A phenylalanine sits next to a glutamate in a surface loop of the target, a hydrolase from Betaproteobacteria. The binder is a nanobody (VHH) modelled against this loop and the helices beside it.

Target sequence: MYLISKPLAALFDMDGLMLDTESIGIECWTSAATTLGVDMPRAVLIGMIGMHSSKTDVYLLEHLGSHAPIAELRAACHALYMERTQEPIAHRPGLSDILDWLEAQHIPKAVCTSTRRSIAEHHLRAAGLWSRFEFAICGDEVTHPKPAPEIYQKAAAAFNLPPASCIVLEDSDFGVQAAHQAGCKVIMIPDLRPPSAHSVALKIPILGSLTEARNLLTQAA

Starting nanobody: DVQLVESGGGLVQAGGSLRVSCAASGRTSSILVMGWFRQAPGKEREFVAAIWWNIGITYYADSVKGRFTISRDSAKNTVYLQMNSLKPEDTAVYYCAAALLVRGGDISDPRKYDYWGQGTQVTVSS

Predicted complex (target, then binder):
């Protein structure tokens, strides 16, 4: 039985958890593939979610063929993504529910994202979220990215709190592993990719929405 | 309790540089955030910059980005504000502030901060 006590701080992933960035990523890869004449099945794109960039080239070559123009695909996708995300990114369902509840409980919040600070700050400001968080720790501010625990260890240290008093909200297996290894409590809200067997084996709460996460935390209060 | 003592204020010509310091004493191991605010005569106290003590992450008001740098010396429990390319509108009393409690809210909100220094005058002549 996994018991959640009232947290002293809440640590939020950004991509796929608060902001619907994974759908935009799939759109950008699809458009890049069309432009370059590459057949890119949606199942291949879903399979890449959460994958470290050092492994995506091998993965794509395996699924698209040894002559696939991977470098051109990535460059085109990156350009489309940057252009598309100049506009505000939609909140994932239930974000307002959990943020409002945490604020009413006077529980401080921080962002822990693999995305670089310049991009993360822009997305959070455009989505009206920047001022709701005490700070952000971004991908260019850690030495060891998720699934290493560093980002969540740093967030707990910034609050001067033991990790066990912090709750992490994550959508990805890598983020769940990072939070678990840091010693934080974690709630997983999967986006497009279902949880791995490893994440399920941790016996953490795996919930369908941030509203359900708010409801779970309300029971702990 | 925490005591904060600012120093390094003074008169400087427009375009010049100045560094102000804030030394913290007392219960300094509990400090989470150190910040700088400023107040010109007849105006509200205005956020300038802040630093999360344990991780070194910094925040700046838009009006000072690129010109001012906040930094810390953990061994001396001191925070610095390096002010470059100074303008007459930077003229103000500069206050050091410290937050020891986790609170929700904007780092630019003075109500986030528990302890304040007495202030140091910075005057920028044209």
């Amino acid at each position: 039985m996994y018991l959640i006590s009232k947290p002293l701080a809440a640590l939020f992933d950004m991509d796929g958890l608060m902001l619907d960035t994974e759908s935009i990523g799939i759109e950008c890869w699809t458009s890049a593939a069309t432009t370059l004449g590459v057949d890119m099945p949606r199942a291949v794109l879903i399979g890449m979610i959460g994958m470290h960039s050092s492994k995506t080239d091998v993965y794509l070559l395996e699924h698209l063929g040894s002559h696939a123009p991977i470098a051109e695909l990535r460059a085109a996708c990156h350009a489309l993504y940057m252009e598309r995300t100049q506009e505000p990114i939609a909140h994932r369902p239930g974000l307002s529910d959990i943020l409002d509840w945490l604020e009413a409980q006077h529980i401080p919040k921080a962002v822990c994202t693999s995305t670089r600070r310049s991009i993360a700050e822009h997305h959070l400001r455009a989505a009206g979220l920047w001022s709701r968080f005490e700070f952000a720790i971004c991908g260019d501010e850690v030495t060891h990215p998720k699934p290493a625990p560093e980002i969540y260890q740093k967030a707990a240290a910034a609050f001067n709190l033991p990790p066990a008093s912090c709750i992490v909200l994550e959508d990805s297996d890598f983020g769940v592993q990072a939070a678990h290894q840091a010693g934080c409590k974690v709630i997983m809200i999967p986006d497009l990719r279902p949880p791995s067997a490893h994440s399920v084996a941790l016996k953490i709460p795996i919930l369908g929405s941030l509203t359900e996460a708010r409801n779970l935390l309300t029971q702990a209060a | 309790d925490v005591q904060l003592v600012e120093s390094g204020g003074g008169l400087v010509q427009a375009g010049g540089s100045l560094r102000v310091s804030c030394a913290a004493s007392g219960r300094t191991s509990s400090i989470l955030v150190m910040g700088w605010f400023r107040q010109a005569p007849g105006k509200e106290r205005e956020f300038v910059a802040a630093i999360w003590w344990n991780i070194g992450i910094t925040y700046y008001a838009d009006s000072v980005k690129g010109r001012f740098t906040i930094s810390r010396d953990s061994a001396k429990n001191t925070v610095y504000l390096q002010m470059n390319s100074l303008k007459p509108e930077d003229t103000a009393v500069y206050y050091c502030a410290a937050a020891l409690l986790v609170r929700g809210g904007d780092i630019s909100d003075p109500r986030k901060y528990d302890y304040w220094g007495q202030g140091t005058q910075v005057t920028v002549s044209s």

Numbering runs sequentially along each chain and follows no antibody scheme. All structures and outcomes here come from computation, and none from experiment.

The phenylalanine is target F135 and the glutamate is E134. At the start, the binder's CDR2 covers F135 with W52 and Y59, and reaches target I137 with I55 and I57. In CDR3, binder V102 lies against target P108 and F159, while G104 and K112 engage target E134.

## Variant 1: I57->Y

Problem: Binder I57, in CDR2, rests against target I137 and E141. What does I57->Y do to the starting design?

Solution: The variant ranks lower, and the starting design is kept. No reliable pose emerges, so the tyrosine's contacts are unknown. Its ring may be too large for this arrangement of the interface.

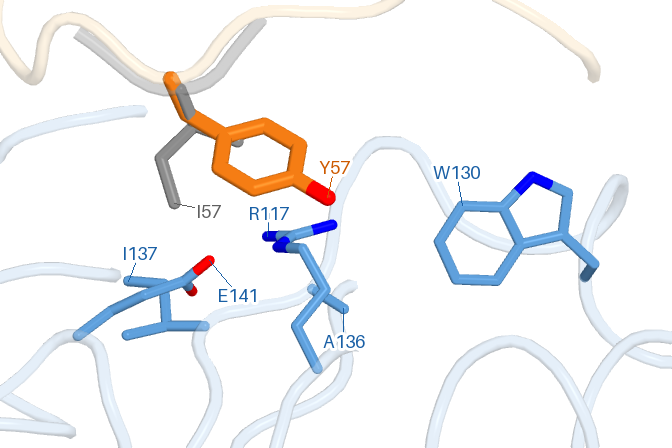
I57->Y laid onto the earlier design's pose near target R117, I137 and E141, with the old side chain gray, the new one orange and target residues blue. Here and below, any dashes link polar atoms that lie close in one sampled model; a bond that most other predictions lack is treated as absent in the text.

## Variant 2: W52->M

Problem: Binder W52, in CDR2, lies across target E134, F135 and A158. How does W52->M fare?

Solution: The substitution is computed to be favorable and is carried forward. M52 touches only target F135, and the pose shifts. Binder L32 now meets F135, and the G104 backbone hydrogen-bonds to target S131. Binder Y59 leaves target W130, F135 and A136 for a hydrogen bond to R117. The slimmer, flexible methionine probably lets the nanobody settle differently while keeping nonpolar cover on F135.

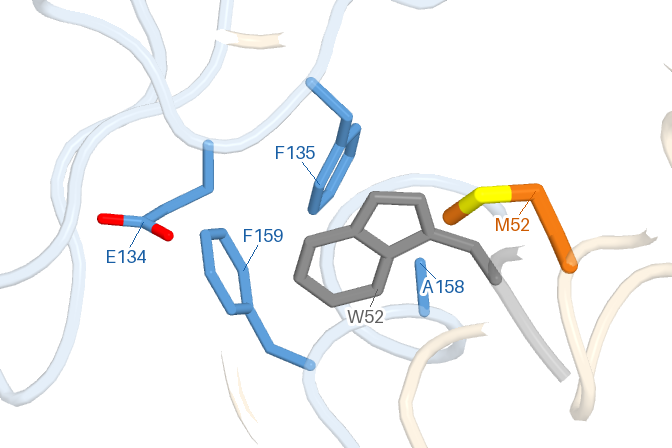
W52->M beside target E134, F135, A158 and F159.

## Variant 3: G104->L

Problem: Binder G104, in CDR3, forms backbone hydrogen bonds with target S131 and F133. What follows from G104->L?

Solution: Predicted affinity is higher, and this becomes the best design so far. L104 keeps the backbone bond to target F133 and nestles among W130, F133, E134 and F135. Binder R103 gains contact with target E103, while Y59 loses its bond to target R117. Leucine likely fills a largely aromatic patch that glycine leaves uncovered.

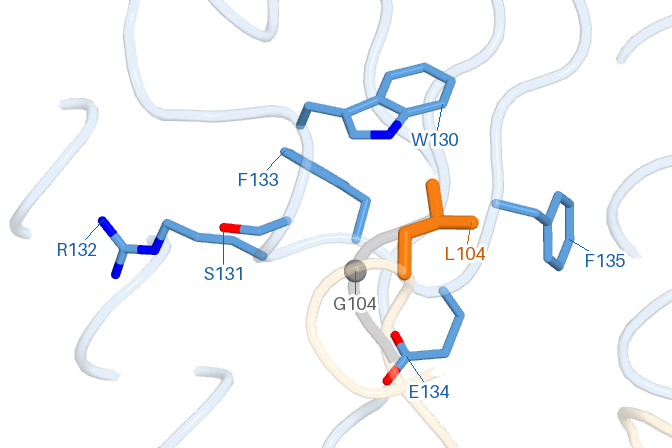
G104->L among target W130, F133, E134 and F135.

## Variant 4: M52->R

Problem: Binder M52 touches target F135, close to the acidic E134. What is the effect of M52->R?

Solution: The result is a large predicted loss, so methionine stays. R52 contacts target E134 and F135 and hydrogen-bonds to the E134 backbone, but forms no salt bridge. Binder L32 loses both of those residues, and S29 loses its bond to target N160. Arginine seems to displace CDR1 here while leaving its own charge unpaired.

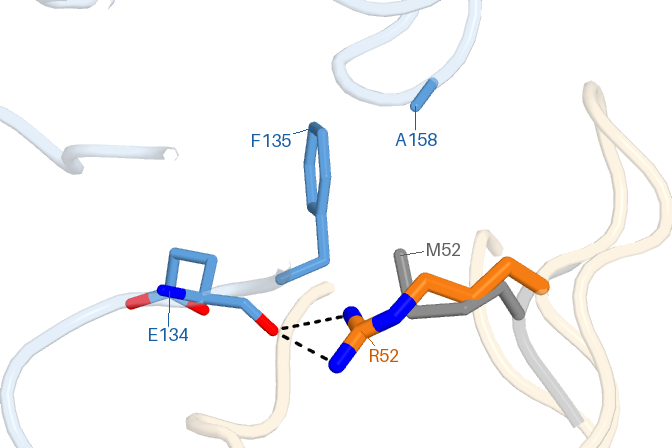
M52->R near target E134, F135 and A158.

## Variant 5: L32->I

Problem: Binder L32, in CDR1, leans on target E134 and F135. How does its isomer compare, in L32->I?

Solution: It ranks far lower, and leucine is retained. I32 only grazes target A158. Isoleucine is similarly nonpolar but branches closer to the backbone, which probably keeps it from reaching the target loop.

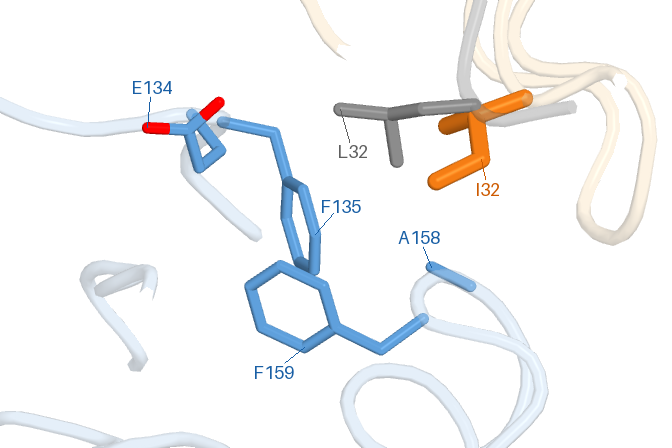
L32->I near target E134, F135, A158 and F159.

## Variant 6: L104->T

Problem: Binder L104 sits among target W130, F133, E134 and F135. What happens with L104->T?

Solution: Predicted affinity is much lower, and the substitution is dropped. The complex has no dependable pose, so any explanation is tentative. Threonine is shorter and more polar than leucine and would probably cover the aromatic patch poorly.

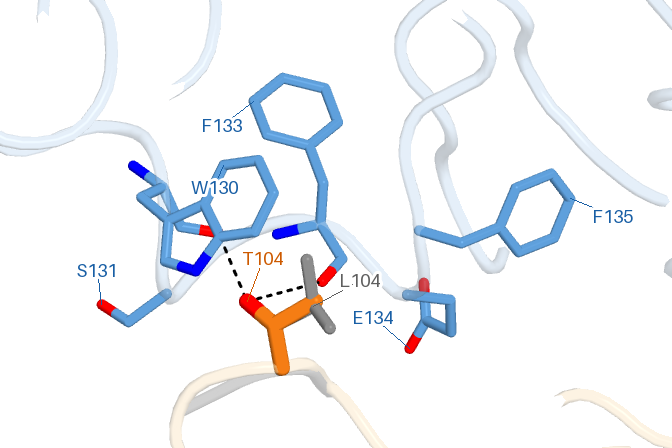
L104->T with target W130, F133, E134 and F135.

## Variant 7: I57->Y

Problem: In the best design so far, which carries W52->M + G104->L, binder I57 only brushes target R117, A136 and E141. What does I57->Y do in this setting?

Solution: This time it brings a predicted gain and is kept. Y57 lies against target E141 and hydrogen-bonds to it, although binder N54, I55 and L101 lose contacts with target A157, I137 and E134, respectively. The earlier substitutions appear to have opened a gap that the longer tyrosine can span. The same substitution can thus have opposite effects in different backgrounds.

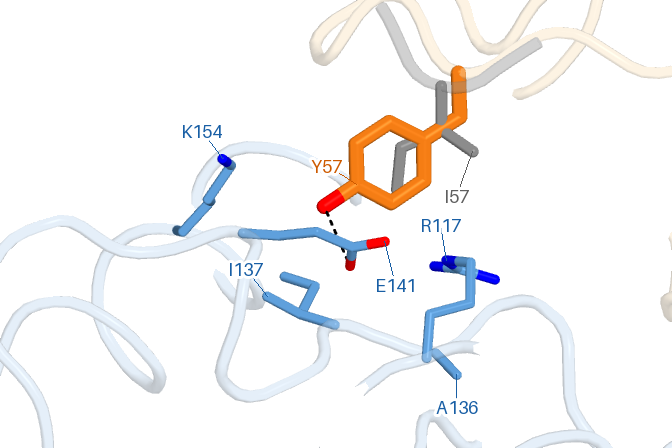
I57->Y near target R117, A136, I137 and E141.

## Variant 8: M52->R

Problem: With Y57 in place, binder M52 still touches only target F135. How does M52->R compare now?

Solution: The ranking is about the same, and M52 remains. R52 makes the contacts it made before and adds a salt bridge to target E134. Binder L101 and V102 also pick up E134, but L32 loses it, and S29 again loses target N160. The paired charge may offset the disturbance to CDR1, as may L32 keeping its contact with target F135.

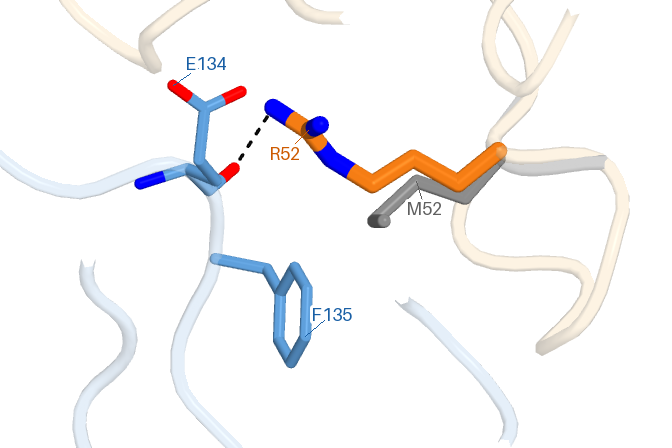
M52->R beside target E134 and F135.

## Variant 9: L101->E

Problem: Binder L101, in CDR3, rests on target P108 and F159. What comes of L101->E?

Solution: The substitution is computed to be strongly unfavorable and is discarded. E101 finds no lasting contact, and binder L104 loses its packing against target F133. A carboxylate is a poor partner for proline and phenylalanine rings, and the nearby target E134 may also repel it.

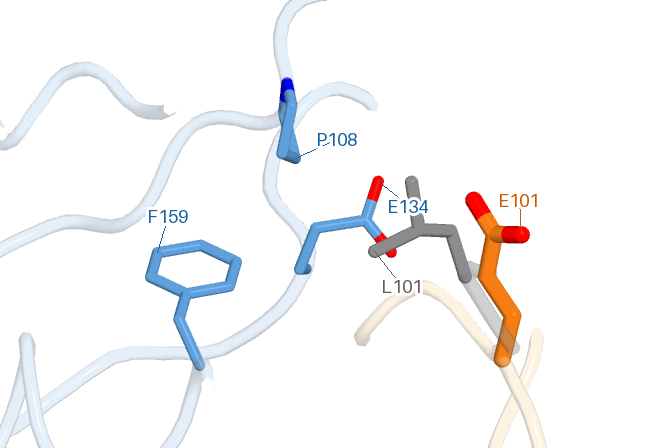
L101->E near target P108, E134 and F159.

## Variant 10: S29->A

Problem: Binder S29, in CDR1, hydrogen-bonds through its backbone to target N160. What does S29->A do?

Solution: Predicted affinity is essentially unchanged, and the design keeps serine. A29 makes the same backbone bond, which suggests that the serine hydroxyl contributes little.

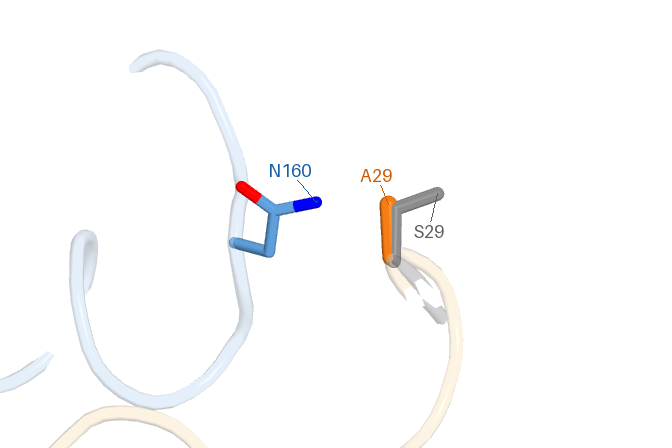
S29->A next to target N160.

## Variant 11: L104->R

Problem: Binder L104 contacts the aromatic target residues W130, F133 and F135, along with the acidic E134. How does L104->R fare?

Solution: It ranks much lower, so leucine stays. R104 only skims target S131, F133 and E134. Binder L101 comes away from target P108 and R103 from F133, and a new salt bridge between binder D106 and target R125 does not make up the difference. The patch apparently suits a nonpolar side chain better than a long, charged one.

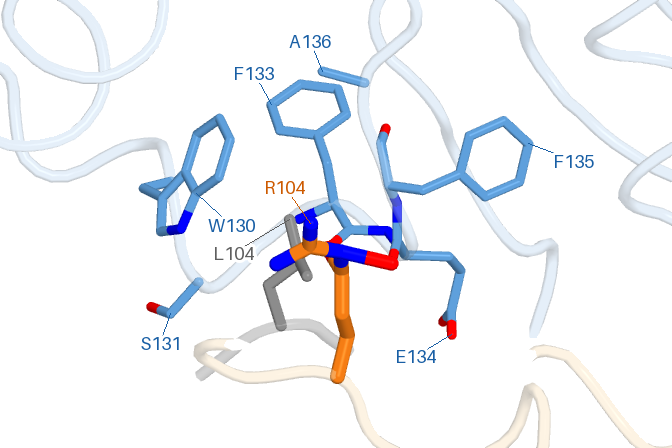
L104->R near target W130, S131, F133, E134 and F135.

## Variant 12: G105->S

Problem: Binder G105, in CDR3, shares a backbone hydrogen bond with target S131. What is the effect of G105->S?

Solution: A large predicted loss follows, and glycine is kept. The variant cannot be placed on the target with confidence. The close backbone approach may leave no room for a side chain, or the loop may need a conformation that glycine adopts most easily.

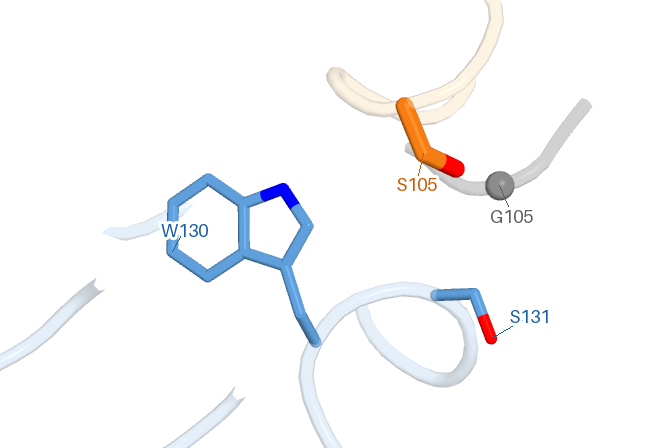
G105->S beside target W130 and S131.

## Variant 13: L32->W

Problem: Binder L32 lies against target E134 and F135. What happens with L32->W?

Solution: The variant ranks lower and is set aside. W32 keeps both contacts and extends to target A158 and F159, while binder I55 gains target F135 and I137. However, binder S29 loses its bond to target N160. The bulky ring may push CDR1 out of position, so wider contact need not mean a better fit.

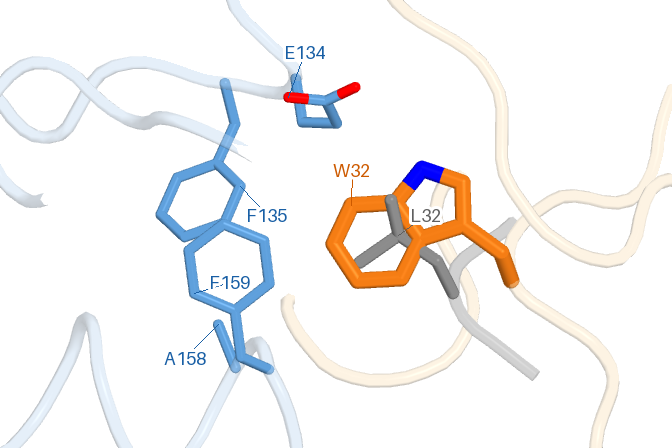
L32->W among target E134, F135, A158 and F159.

## Variant 14: N54->L

Problem: Binder N54, in CDR2, touches target A158 and hydrogen-bonds to its backbone at the end of a helix. How does N54->L compare?

Solution: Predicted affinity is lower, and asparagine stays. L54 contacts target A158 and N160, and binder I55 gains target F135, but the hydrogen bond is gone. Leucine has no polar group to replace the amide, which probably explains the loss.

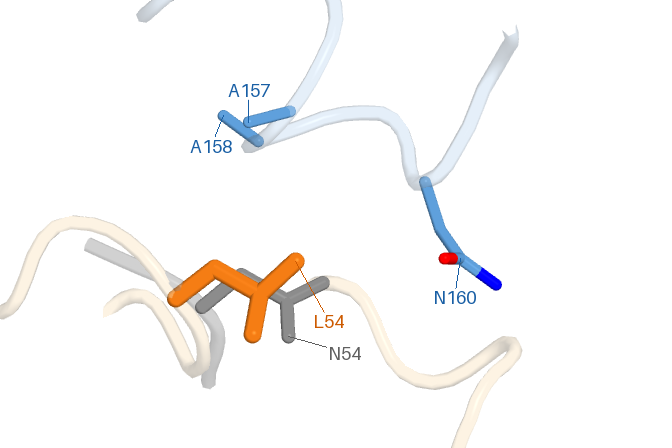
N54->L near target A157, A158 and N160.

## Variant 15: N54->T

Problem: The amide of binder N54 bonds to the backbone of target A158. What does a hydroxyl side chain do there, in N54->T?

Solution: This too is computed to be unfavorable and is not adopted. T54 touches target A158 without a hydrogen bond, and binder I55 trades A158 for target F135. Threonine is likely too short to make the bond, so the position seems to need reach as well as polarity.

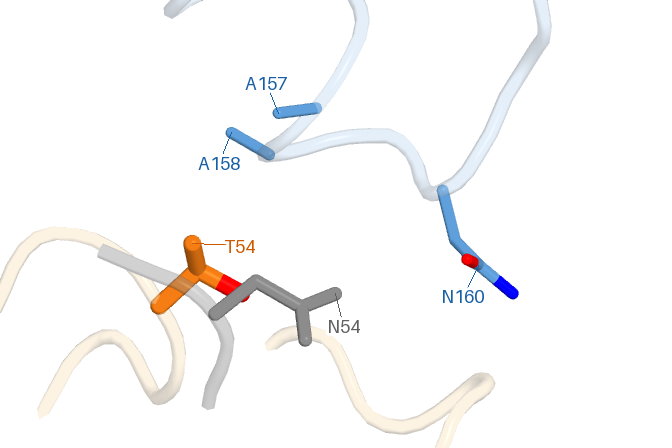
N54->T near target A157, A158 and N160.

## Variant 16: L104->G

Problem: Binder L104 lies against target W130, F133, E134 and F135 and bonds to the F133 backbone. With Y57 present, what follows from L104->G?

Solution: The reversion ranks far lower, and L104 remains. The pose shifts, leaving G104 with only a backbone hydrogen bond to target E134. Binder L101 loses target P108, R103 loses target E103, and Y57 bonds to the backbone of target E141 instead of its side chain. Leucine appears to anchor CDR3 and thereby position its neighbors.

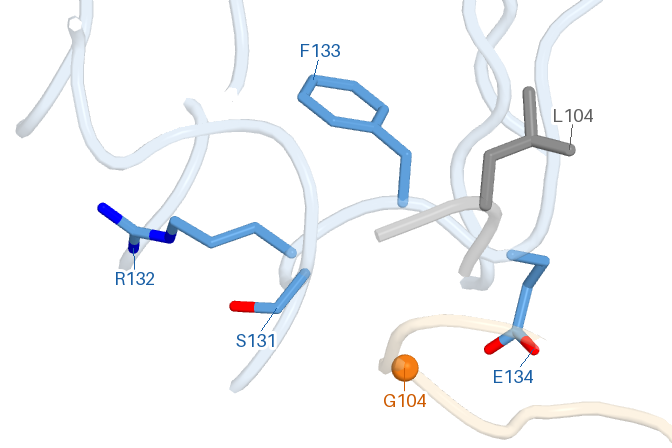
L104->G, with the old binder laid onto the new pose, near target S131, R132, F133 and E134.

## Variant 17: L101->A

Problem: Binder L101 covers target P108 and F159. What is the effect of L101->A?

Solution: There is a predicted loss, and leucine is kept. A101 makes no persistent contact, probably because a methyl group cannot reach the rings. The loss is milder than with glutamate, consistent with charge adding a penalty to the missing contact.

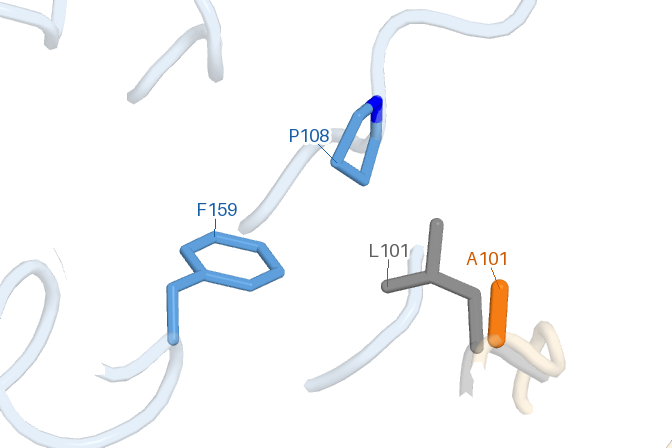
L101->A near target P108 and F159.

## What the target wants from a binder

The best design overall is variant 7, which carries W52->M + I57->Y + G104->L. It ranks far higher than the start, and its interface is predicted with confidence.

Final sequence: DVQLVESGGGLVQAGGSLRVSCAASGRTSSILVMGWFRQAPGKEREFVAAIMWNIGYTYYADSVKGRFTISRDSAKNTVYLQMNSLKPEDTAVYYCAAALLVRLGDISDPRKYDYWGQGTQVTVSS

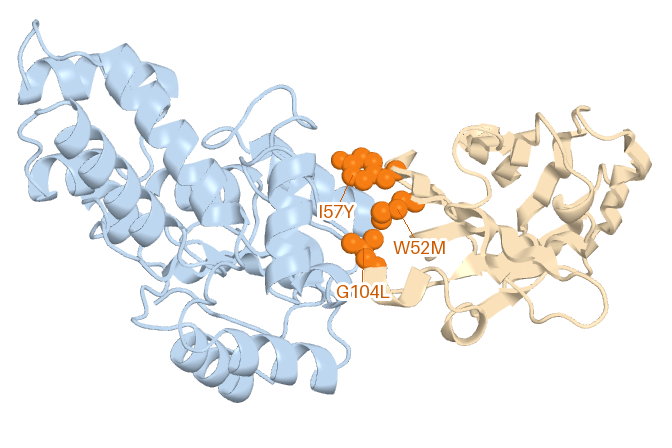
The whole final complex, with the target pale blue, the binder pale orange and the side chains that differ from the start as orange spheres.

The predictions favor well-fitted nonpolar side chains around target F135. Leucine at binder position 104 covers target W130, F133, E134 and F135, where glycine, threonine and arginine all do much worse. Leucine at binder 101 covers target P108 and F159, and leucine at 32 joins methionine at 52 against target F135.

Around this core, the predictions favor specific hydrogen bonds: binder G105 to the backbone of target S131, N54 to the backbone of target A158, and Y57 to target E141. The tyrosine helps only in the design that already has M52 and L104. Binder position 29 meets target N160 through its backbone and accepts serine or alanine.

The changes to avoid, by these predictions, are charged or small side chains at binder 101 and 104, isoleucine or tryptophan at 32, serine at 105, and loss of the amide at 54. Arginine at binder 52 at best breaks even, even when it pairs with target E134.